The target is the snake venom metalloproteinase adamalysin-2, from Crotalus adamanteus.

Target sequence: QQNLPQRYIELVVVADRRVFMKYNSDLNIIRTRVHEIVNIINGFYRSLNIDVSLVNLEIWSGQDPLTIQSSSSNTLNSEGLWREKVLLNKKKKDNAQLLTAIEFKCETLGKAYLNSMCNPRSSVGIVKDHSPINLLVAVTMAHELGHNLGMEHDGKDCLRGASLCIMRPGLTPGRSYEFSDDSMGYYQKFLNQYKPQCILNKP

Starting minibinder: NDDDEDNGIWGFQFTAEDKKALFEELPLLEEEYREAVKAGDKEKAEETRKLIELTKLMIRVFSKR

Computed backbone of the complex, before any changes:
Amino acid sequence: QQNLPQRYIELVVVADRRVFMKYNSDLNIIRTRVHEIVNIINGFYRSLNIDVSLVNLEIWSGQDPLTIQSSSSNTLNSEGLWREKVLLNKKKKDNAQLLTAIEFKCETLGKAYLNSMCNPRSSVGIVKDHSPINLLVAVTMAHELGHNLGMEHDGKDCLRGASLCIMRPGLTPGRSYEFSDDSMGYYQKFLNQYKPQCILNKP
Amino acid sequence: NDDDEDNGIWGFQFTAEDKKALFEELPLLEEEYREAVKAGDKEKAEETRKLIELTKLMIRVFSKR
Repeated sequence: QQNLPQRYIELVVVADRRVFMKYNSDLNIIRTRVHEIVNIINGFYRSLNIDVSLVNLEIWSGQDPLTIQSSSSNTLNSEGLWREKVLLNKKKKDNAQLLTAIEFKCETLGKAYLNSMCNPRSSVGIVKDHSPINLLVAVTMAHELGHNLGMEHDGKDCLRGASLCIMRPGLTPGRSYEFSDDSMGYYQKFLNQYKPQCILNKP
Repeated sequence: NDDDEDNGIWGFQFTAEDKKALFEELPLLEEEYREAVKAGDKEKAEETRKLIELTKLMIRVFSKR
């Protein structure tokens, strides 16, 4: 393992109206599911010396305040604009991940901006709530968060020992998932080049 | 299908090729399960059983209906 410095990500998860309705308006089910997903994500990021904490879960029971569309790129852009606007509320969050039950075009499970952690507009990702299995949604969200931290894709057959690589371009079900050495290298380059300040402080 | 990877936007997918690969993997996992049970390896048998159920769920969820 490289000498990766300790970092802290204060994560906001947003569950859209489609997710609210999918779980029969049961806030406790959604809270439990999201907390379990973030706990799994935190486990993945331990190898990078990153502590991921869920600092806010926002559940949209009424009209979504941003446009959620089957175009994943348009939805990602809308989330970024929404996040930038809400930063005017004084509470800064390092990153926001949208969990939605929409069916994205092109079999897309998630999208994110690269090299964008801490950026007011682009420190965002979108994740389809595509599976009742927490591990699979956690891998998807960890993948998008990885893009935000500068990670590009691994090869489609990437393995780390017996584990599947989280940054593969597509989801493969497996027993365990880890970040590859390439992912760690991309992240180290991101830290050196962008010096993201928002992830320095313990929450 | 990765029409947005340019301009700093990156995607994550589950394609028809991925689905076909799961169909091909399923019988191999089922054989692995049978071997674990035969060997009395309860931990491996349970892990493989979970992966089989996960694989079947992925196939169902991501099938074009």

Every structure and outcome here comes from computational prediction, and none has been measured in an experiment.

## Trial 1: Position 9

We begin in the binder's strand, mutating isoleucine 9 to lysine. The starting design has no reliable placement on the target, so we cannot say what the isoleucine touches. The variant is probably a poorer predicted binder. It too lacks a dependable pose, leaving no contacts to explain the result, and the starting design remains the parent sequence.

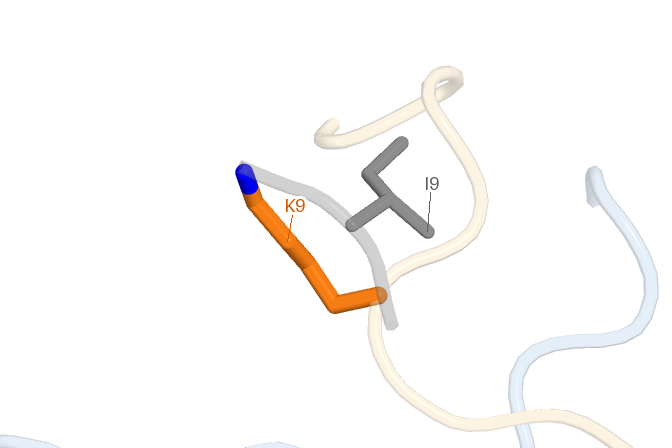
Isoleucine 9 to lysine, with the old binder laid onto the new pose, the old side chain gray and the new one orange; target residues, blue in close-ups, are too distant to appear here. Dashes in these pictures mark polar contacts in a single prediction; the text counts only contacts that most of the models share.

## Trial 2: Positions 11 and 15

Next come glycine 11 to histidine in the strand and threonine 15 to lysine in the following loop, neither with known partners. By the score, the pair is probably inferior, and we leave it behind. Both side chains grow, but the placement stays too uncertain to blame either.

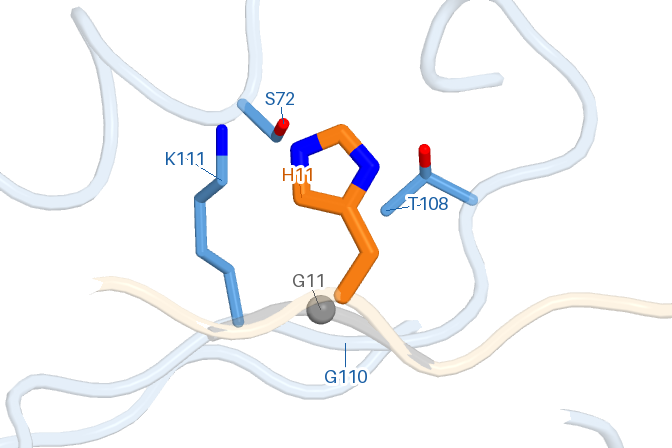
Glycine 11 to histidine, with target Ser72, Thr108, Gly110 and Lys111.

## Trial 3: Position 57

In the binder's second helix, we mutate leucine 57 to asparagine, again without trustworthy starting contacts. This gives a poorer predicted binder, which is dropped. No clear pose emerges, though asparagine generally suits helices less well than leucine and may unsettle the fold.

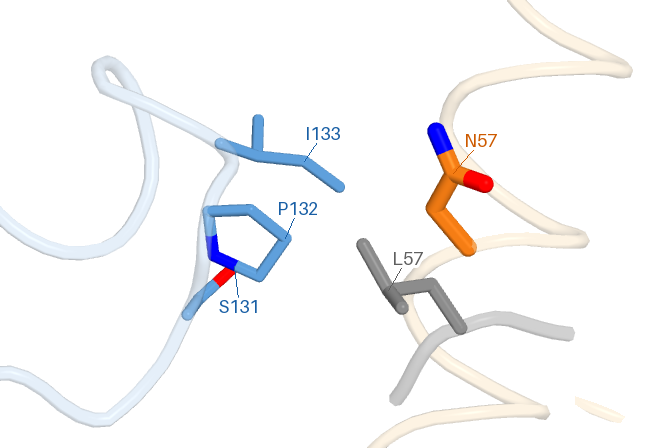
Leucine 57 to asparagine, with target Ser131, Pro132 and Ile133.

## Trial 4: Position 15

Back in the loop, where the partners are still unknown, we change threonine 15 to histidine. The result is inferior by the score, so the parent sequence stands. With the binder still not reliably placed, the cause is unclear.

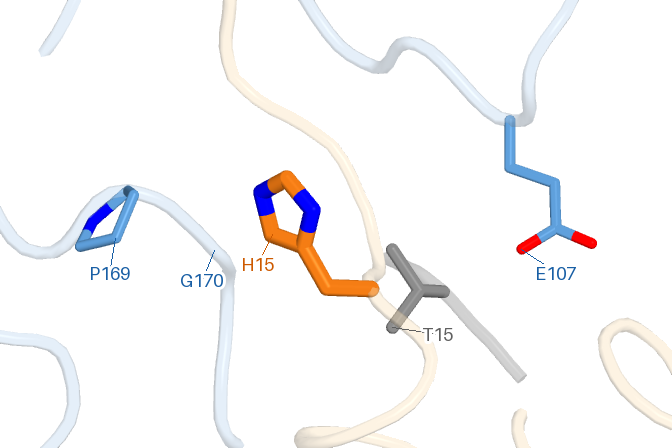
Threonine 15 to histidine, with target Glu107, Pro169 and Gly170.

## Trial 5: Positions 10 and 54

Now we combine tryptophan 10 to glycine in the strand with leucine 54 to isoleucine in the second helix. Neither old residue has contacts we can assign. This is a far better predicted binder, and it becomes the parent sequence.

We now have an interface to read. The binder's Gly10 forms a backbone-to-backbone hydrogen bond with target Ala112, while its Ile54 rests against the nonpolar Ile133 and Pro173 of the target. Removing the bulky tryptophan plausibly lets the strand come close enough to pair with the target's own, but the mutations arrive together, so neither earns the credit alone.

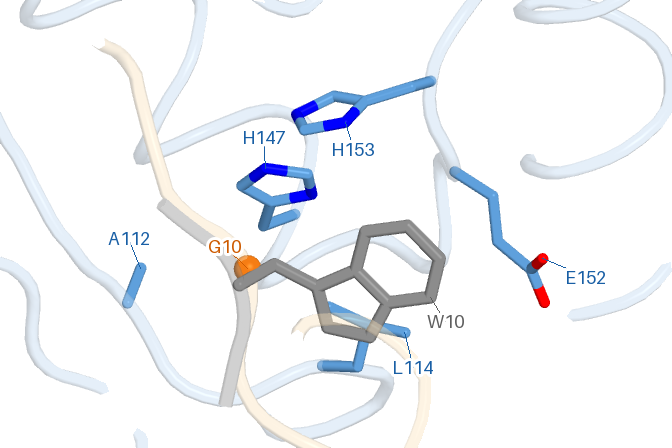
Tryptophan 10 to glycine, with target Ala112, Leu114, His147, Glu152 and His153.

## Trial 6: Position 9

Mutating isoleucine 9 to valine shortens a strand side chain that lies against target Lys111 and Tyr113. Predicted binding is about the same, and we keep isoleucine. Valine touches the same partners, suggesting that either branched, nonpolar residue serves.

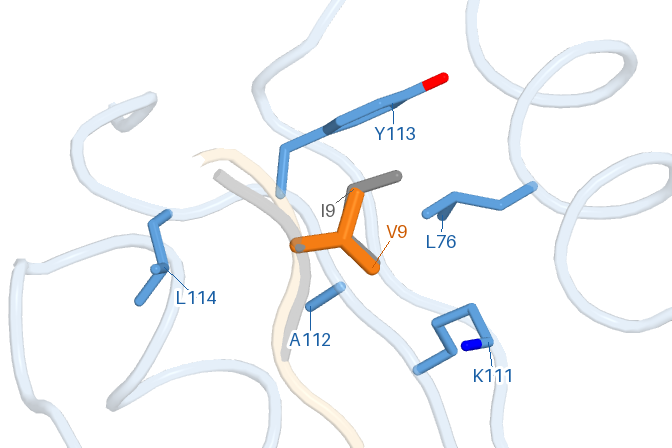
Isoleucine 9 to valine, with target residues including Leu76, Lys111 and Tyr113.

## Trial 7: Position 13

Further along the strand, we take glutamine 13 to threonine. On the target, the glutamine hydrogen-bonds to the Cys106 backbone, leans on Glu107, and pairs backbone to backbone with Pro169 and Leu171. The variant is superior by the score and is carried forward.

Threonine gives up the Cys106 bond and retains the rest. Its branched side chain favors an extended strand, which may steady the backbone pairing enough to outweigh that loss.

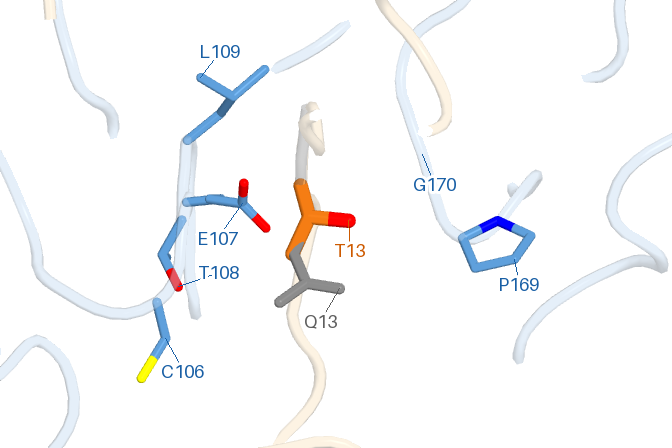
Glutamine 13 to threonine, with target residues including Cys106, Glu107 and Pro169.

## Trial 8: Position 16

In the first helix, we mutate alanine 16 to histidine, where the binder's backbone hydrogen-bonds to target Glu107. The score hardly moves, so alanine stays. The bond survives, as we might expect of one made by the backbone. Elsewhere, binder Asp4 gains a hydrogen bond to target Ser73, and binder Glu47 replaces Lys50 against target Arg175, with no evident net benefit.

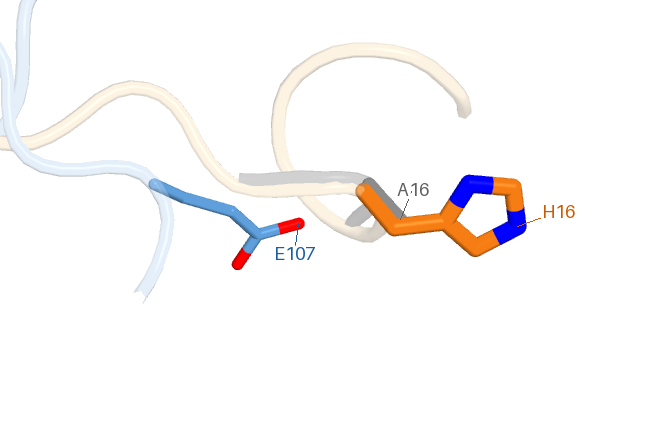
Alanine 16 to histidine, with target Glu107.

## Trial 9: Positions 18 and 50

Here we reverse two charges: aspartate 18 to lysine in the first helix and lysine 50 to glutamate in the second. The aspartate has no consistent target partner, while the old lysine lies against the target's Arg175, also positive. The variant is neither a better nor a poorer predicted binder, and the parent sequence is retained.

Binder Glu50 forms a salt bridge with that arginine. Binder Lys18 hydrogen-bonds to target Thr172 but brings positive charge near target Arg168, so we may be trading one repulsion for another.

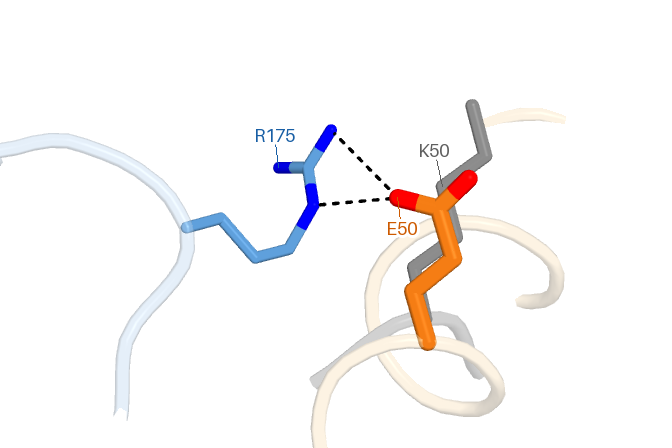
Lysine 50 to glutamate, with target Arg175.

## Trial 10: Position 14

Consider phenylalanine 14 to methionine. This strand residue packs against target Leu109 and shares a backbone hydrogen bond with target Glu107. We get a far poorer predicted binder and keep phenylalanine. The variant has no reliable pose at all. Methionine is also hydrophobic, so the likely lesson is that the ring's broad, rigid shape helps seat the strand.

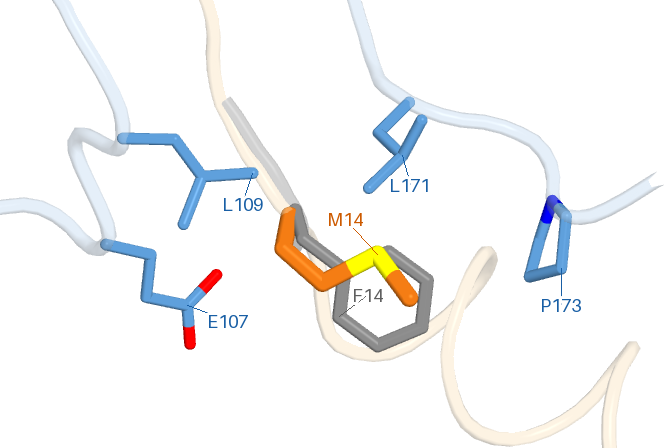
Phenylalanine 14 to methionine, with target Glu107, Leu109, Leu171 and Pro173.

## Trial 11: Positions 13 and 16

This trial pairs threonine 13 to serine with alanine 16 to glutamate. Both old residues meet target Glu107, through packing and a backbone hydrogen bond respectively. By the score it is roughly a tie, and neither mutation is adopted.

Binder Ser13 keeps the backbone pairing with target Pro169 and Leu171 but loses the packing. Binder Glu16 keeps its bond while placing like charge near Glu107. New contacts from the binder's opening loop to target Ser73 and His147 may compensate, although binder Glu47 also loses a salt bridge to target Arg175.

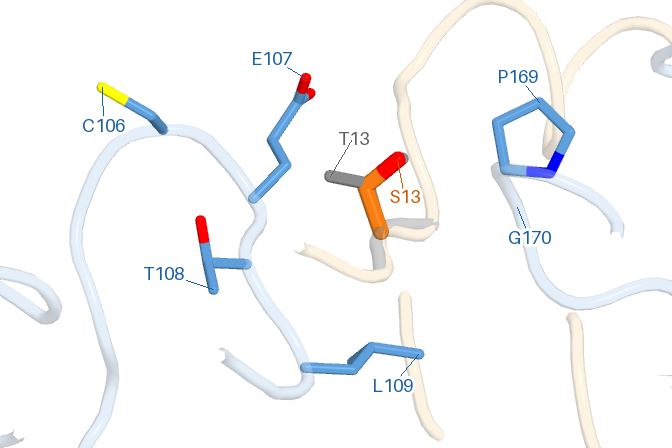
Threonine 13 to serine, with target residues including Glu107, Pro169 and Gly170.

## Trial 12: Position 55

In the second helix, we mutate threonine 55 to isoleucine. The threonine only grazes target Pro173. A slightly better predicted binder results, and it becomes the parent sequence. Isoleucine packs against the proline, whose nonpolar ring probably suits it better than a hydroxyl. Binder Ile54 loses its own contact with that ring, perhaps limiting the gain.

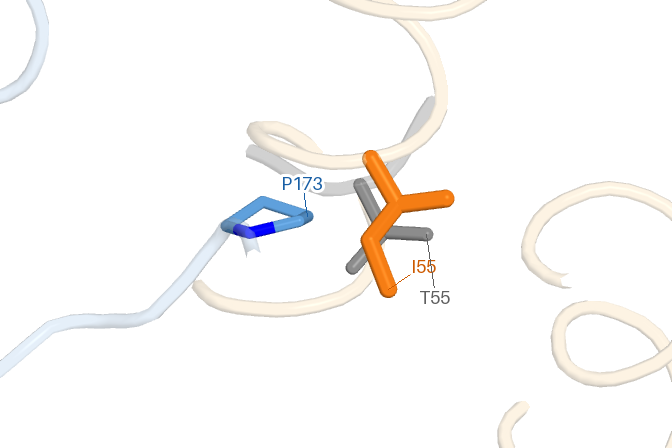
Threonine 55 to isoleucine, with target Pro173.

## Trial 13: Position 62

Later in that helix, phenylalanine 62 to glutamine replaces a ring resting on target Leu109 and His130. The variant is inferior by the score, so we discard it. Glutamine merely brushes the histidine and misses the leucine, and binder Leu57 loses contact with target Pro132. Lost nonpolar packing is the likely cost, despite new contacts near the binder's amino terminus.

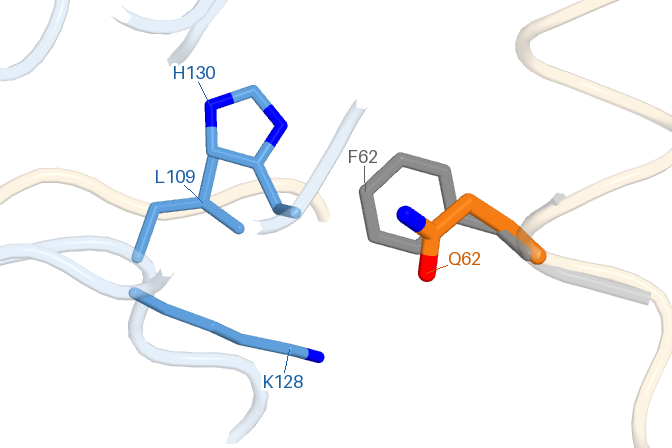
Phenylalanine 62 to glutamine, with target Leu109, Lys128 and His130.

## Trial 14: Positions 5 and 10

We now change glutamate 5 to tyrosine in the opening loop and glycine 10 to tyrosine in the strand. The glutamate sits near the target's like-charged Glu152 and hydrogen-bonds to its His153 backbone; the glycine pairs with target Ala112. Together the mutations make a poorer predicted binder, and neither is kept.

Binder Tyr5 packs against and hydrogen-bonds to target His153. Binder Tyr10 keeps the pairing and adds contacts with target Leu114, His147 and His153, yet neighboring Gly11 loses its bond to target His143. Bulk at position 10 may displace the strand, which fits the earlier tryptophan result, though neither trial isolates it.

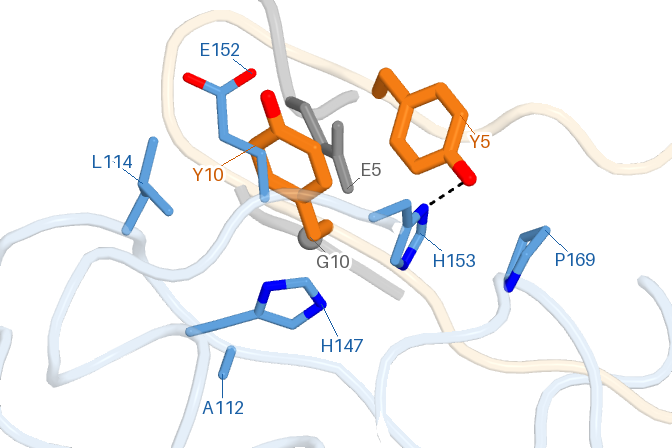
Glycine 10 to tyrosine and glutamate 5 to tyrosine, with target residues including Leu114, His147, Glu152 and His153.

## Trial 15: Position 8

Just before the strand, we mutate glycine 8 to lysine, where the backbone pairs with target Leu114. Predicted binding is essentially unchanged, and glycine remains. Lysine preserves the bond and packs against that leucine. Nearby, binder Glu5 gains a salt bridge to target Arg121, but binder Ile55 loses contact with target Pro173, so gains and losses may cancel.

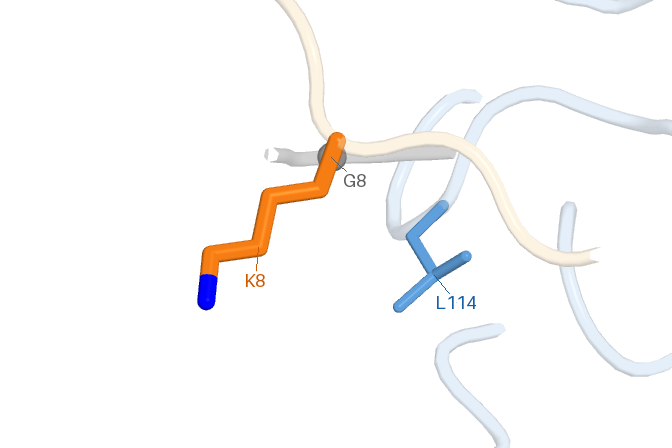
Glycine 8 to lysine, with target Leu114.

## Trial 16: Position 50

Now lysine 50 to glutamate comes alone, replacing the positive side chain that lies against target Arg175. It proves slightly superior by the score and enters the parent sequence.

A salt bridge replaces the repulsion, which is the likely benefit. Binder Glu47 also packs against the arginine, and binder Ile54 regains target Pro173. This suggests that lysine at binder position 18 offset a small gain in trial 9, although the parent sequence has changed since then.

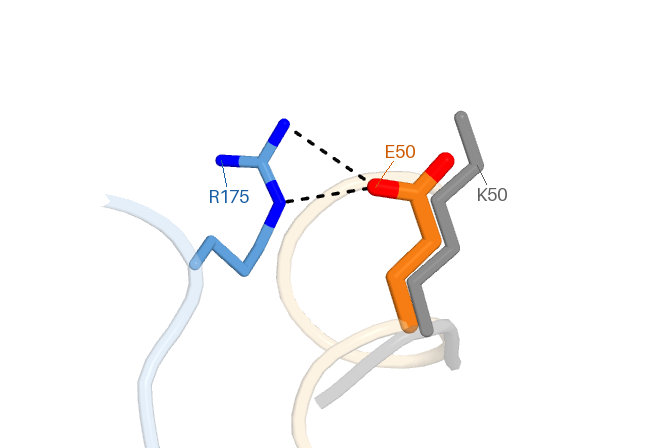
Lysine 50 to glutamate, beside target Arg175.

## Trial 17: Positions 11 and 18

We combine glycine 11 to alanine in the strand with aspartate 18 to lysine in the first helix. The glycine's backbone hydrogen-bonds to target His143 and His153, while the aspartate has no regular partner. This variant is a poorer predicted binder and is set aside.

Binder Ala11 keeps only the His153 bond, and binder Glu5 loses its bond to that histidine's backbone. Binder Lys18 again bonds to target Thr172 while approaching the positive Arg168. Crowding by the added methyl group, charge repulsion, or both could be responsible.

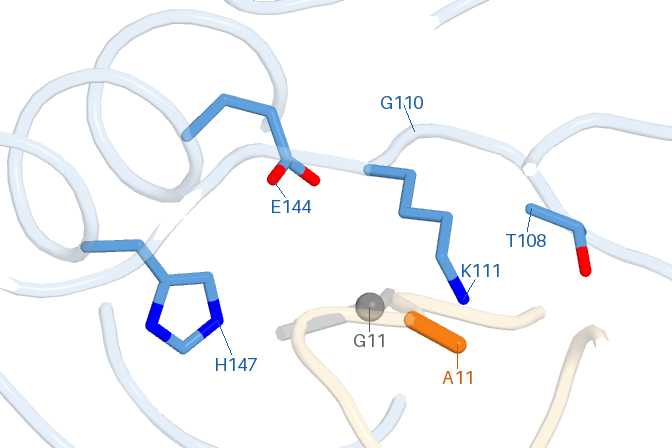
Glycine 11 to alanine, with target Thr108, Gly110, Lys111, Glu144 and His147.

## What the target wants

The best design comes from trial 16 and is a far better predicted binder than the start. It carries the new residues Gly10, Thr13, Glu50, Ile54 and Ile55.

Final sequence: NDDDEDNGIGGFTFTAEDKKALFEELPLLEEEYREAVKAGDKEKAEETRELIEIIKLMIRVFSKR

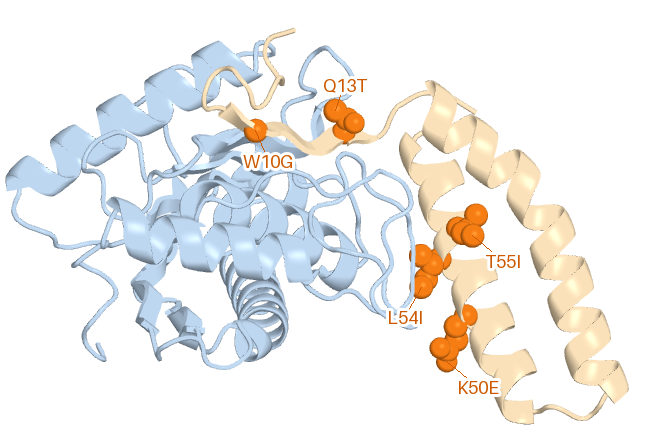
The final complex, with the target pale blue, the binder pale orange and side chains that differ from the start as orange spheres.

The predictions favor an extended segment, binder positions 8 to 14, whose backbone pairs with the target from Glu107 to Leu114 and at Pro169 and Leu171. A branched nonpolar residue suits position 9, threonine suits 13, and phenylalanine is strongly preferred over methionine at 14. Glycine appears favored at 10 and 11, though only paired mutations support this. Binder Phe12, never mutated, nestles among target residues including Leu109, Val139, His143 and Leu171.

Along the binder's second helix, the predictions favor nonpolar side chains at 54, 55 and 57 against target Pro132, Ile133 and Pro173, joined by the binder's untested Met58. They also prefer an aromatic ring at 62 against target Leu109 and His130 and, slightly, an acid at 50 facing target Arg175.

They argue against giving up the rings at binder positions 14 and 62 and, more tentatively, against bulk at 10 or 11 and positive charge near target Arg168. Extra contacts appear to offer little when they come at the expense of the strand's hydrogen bonds or the helix's nonpolar packing.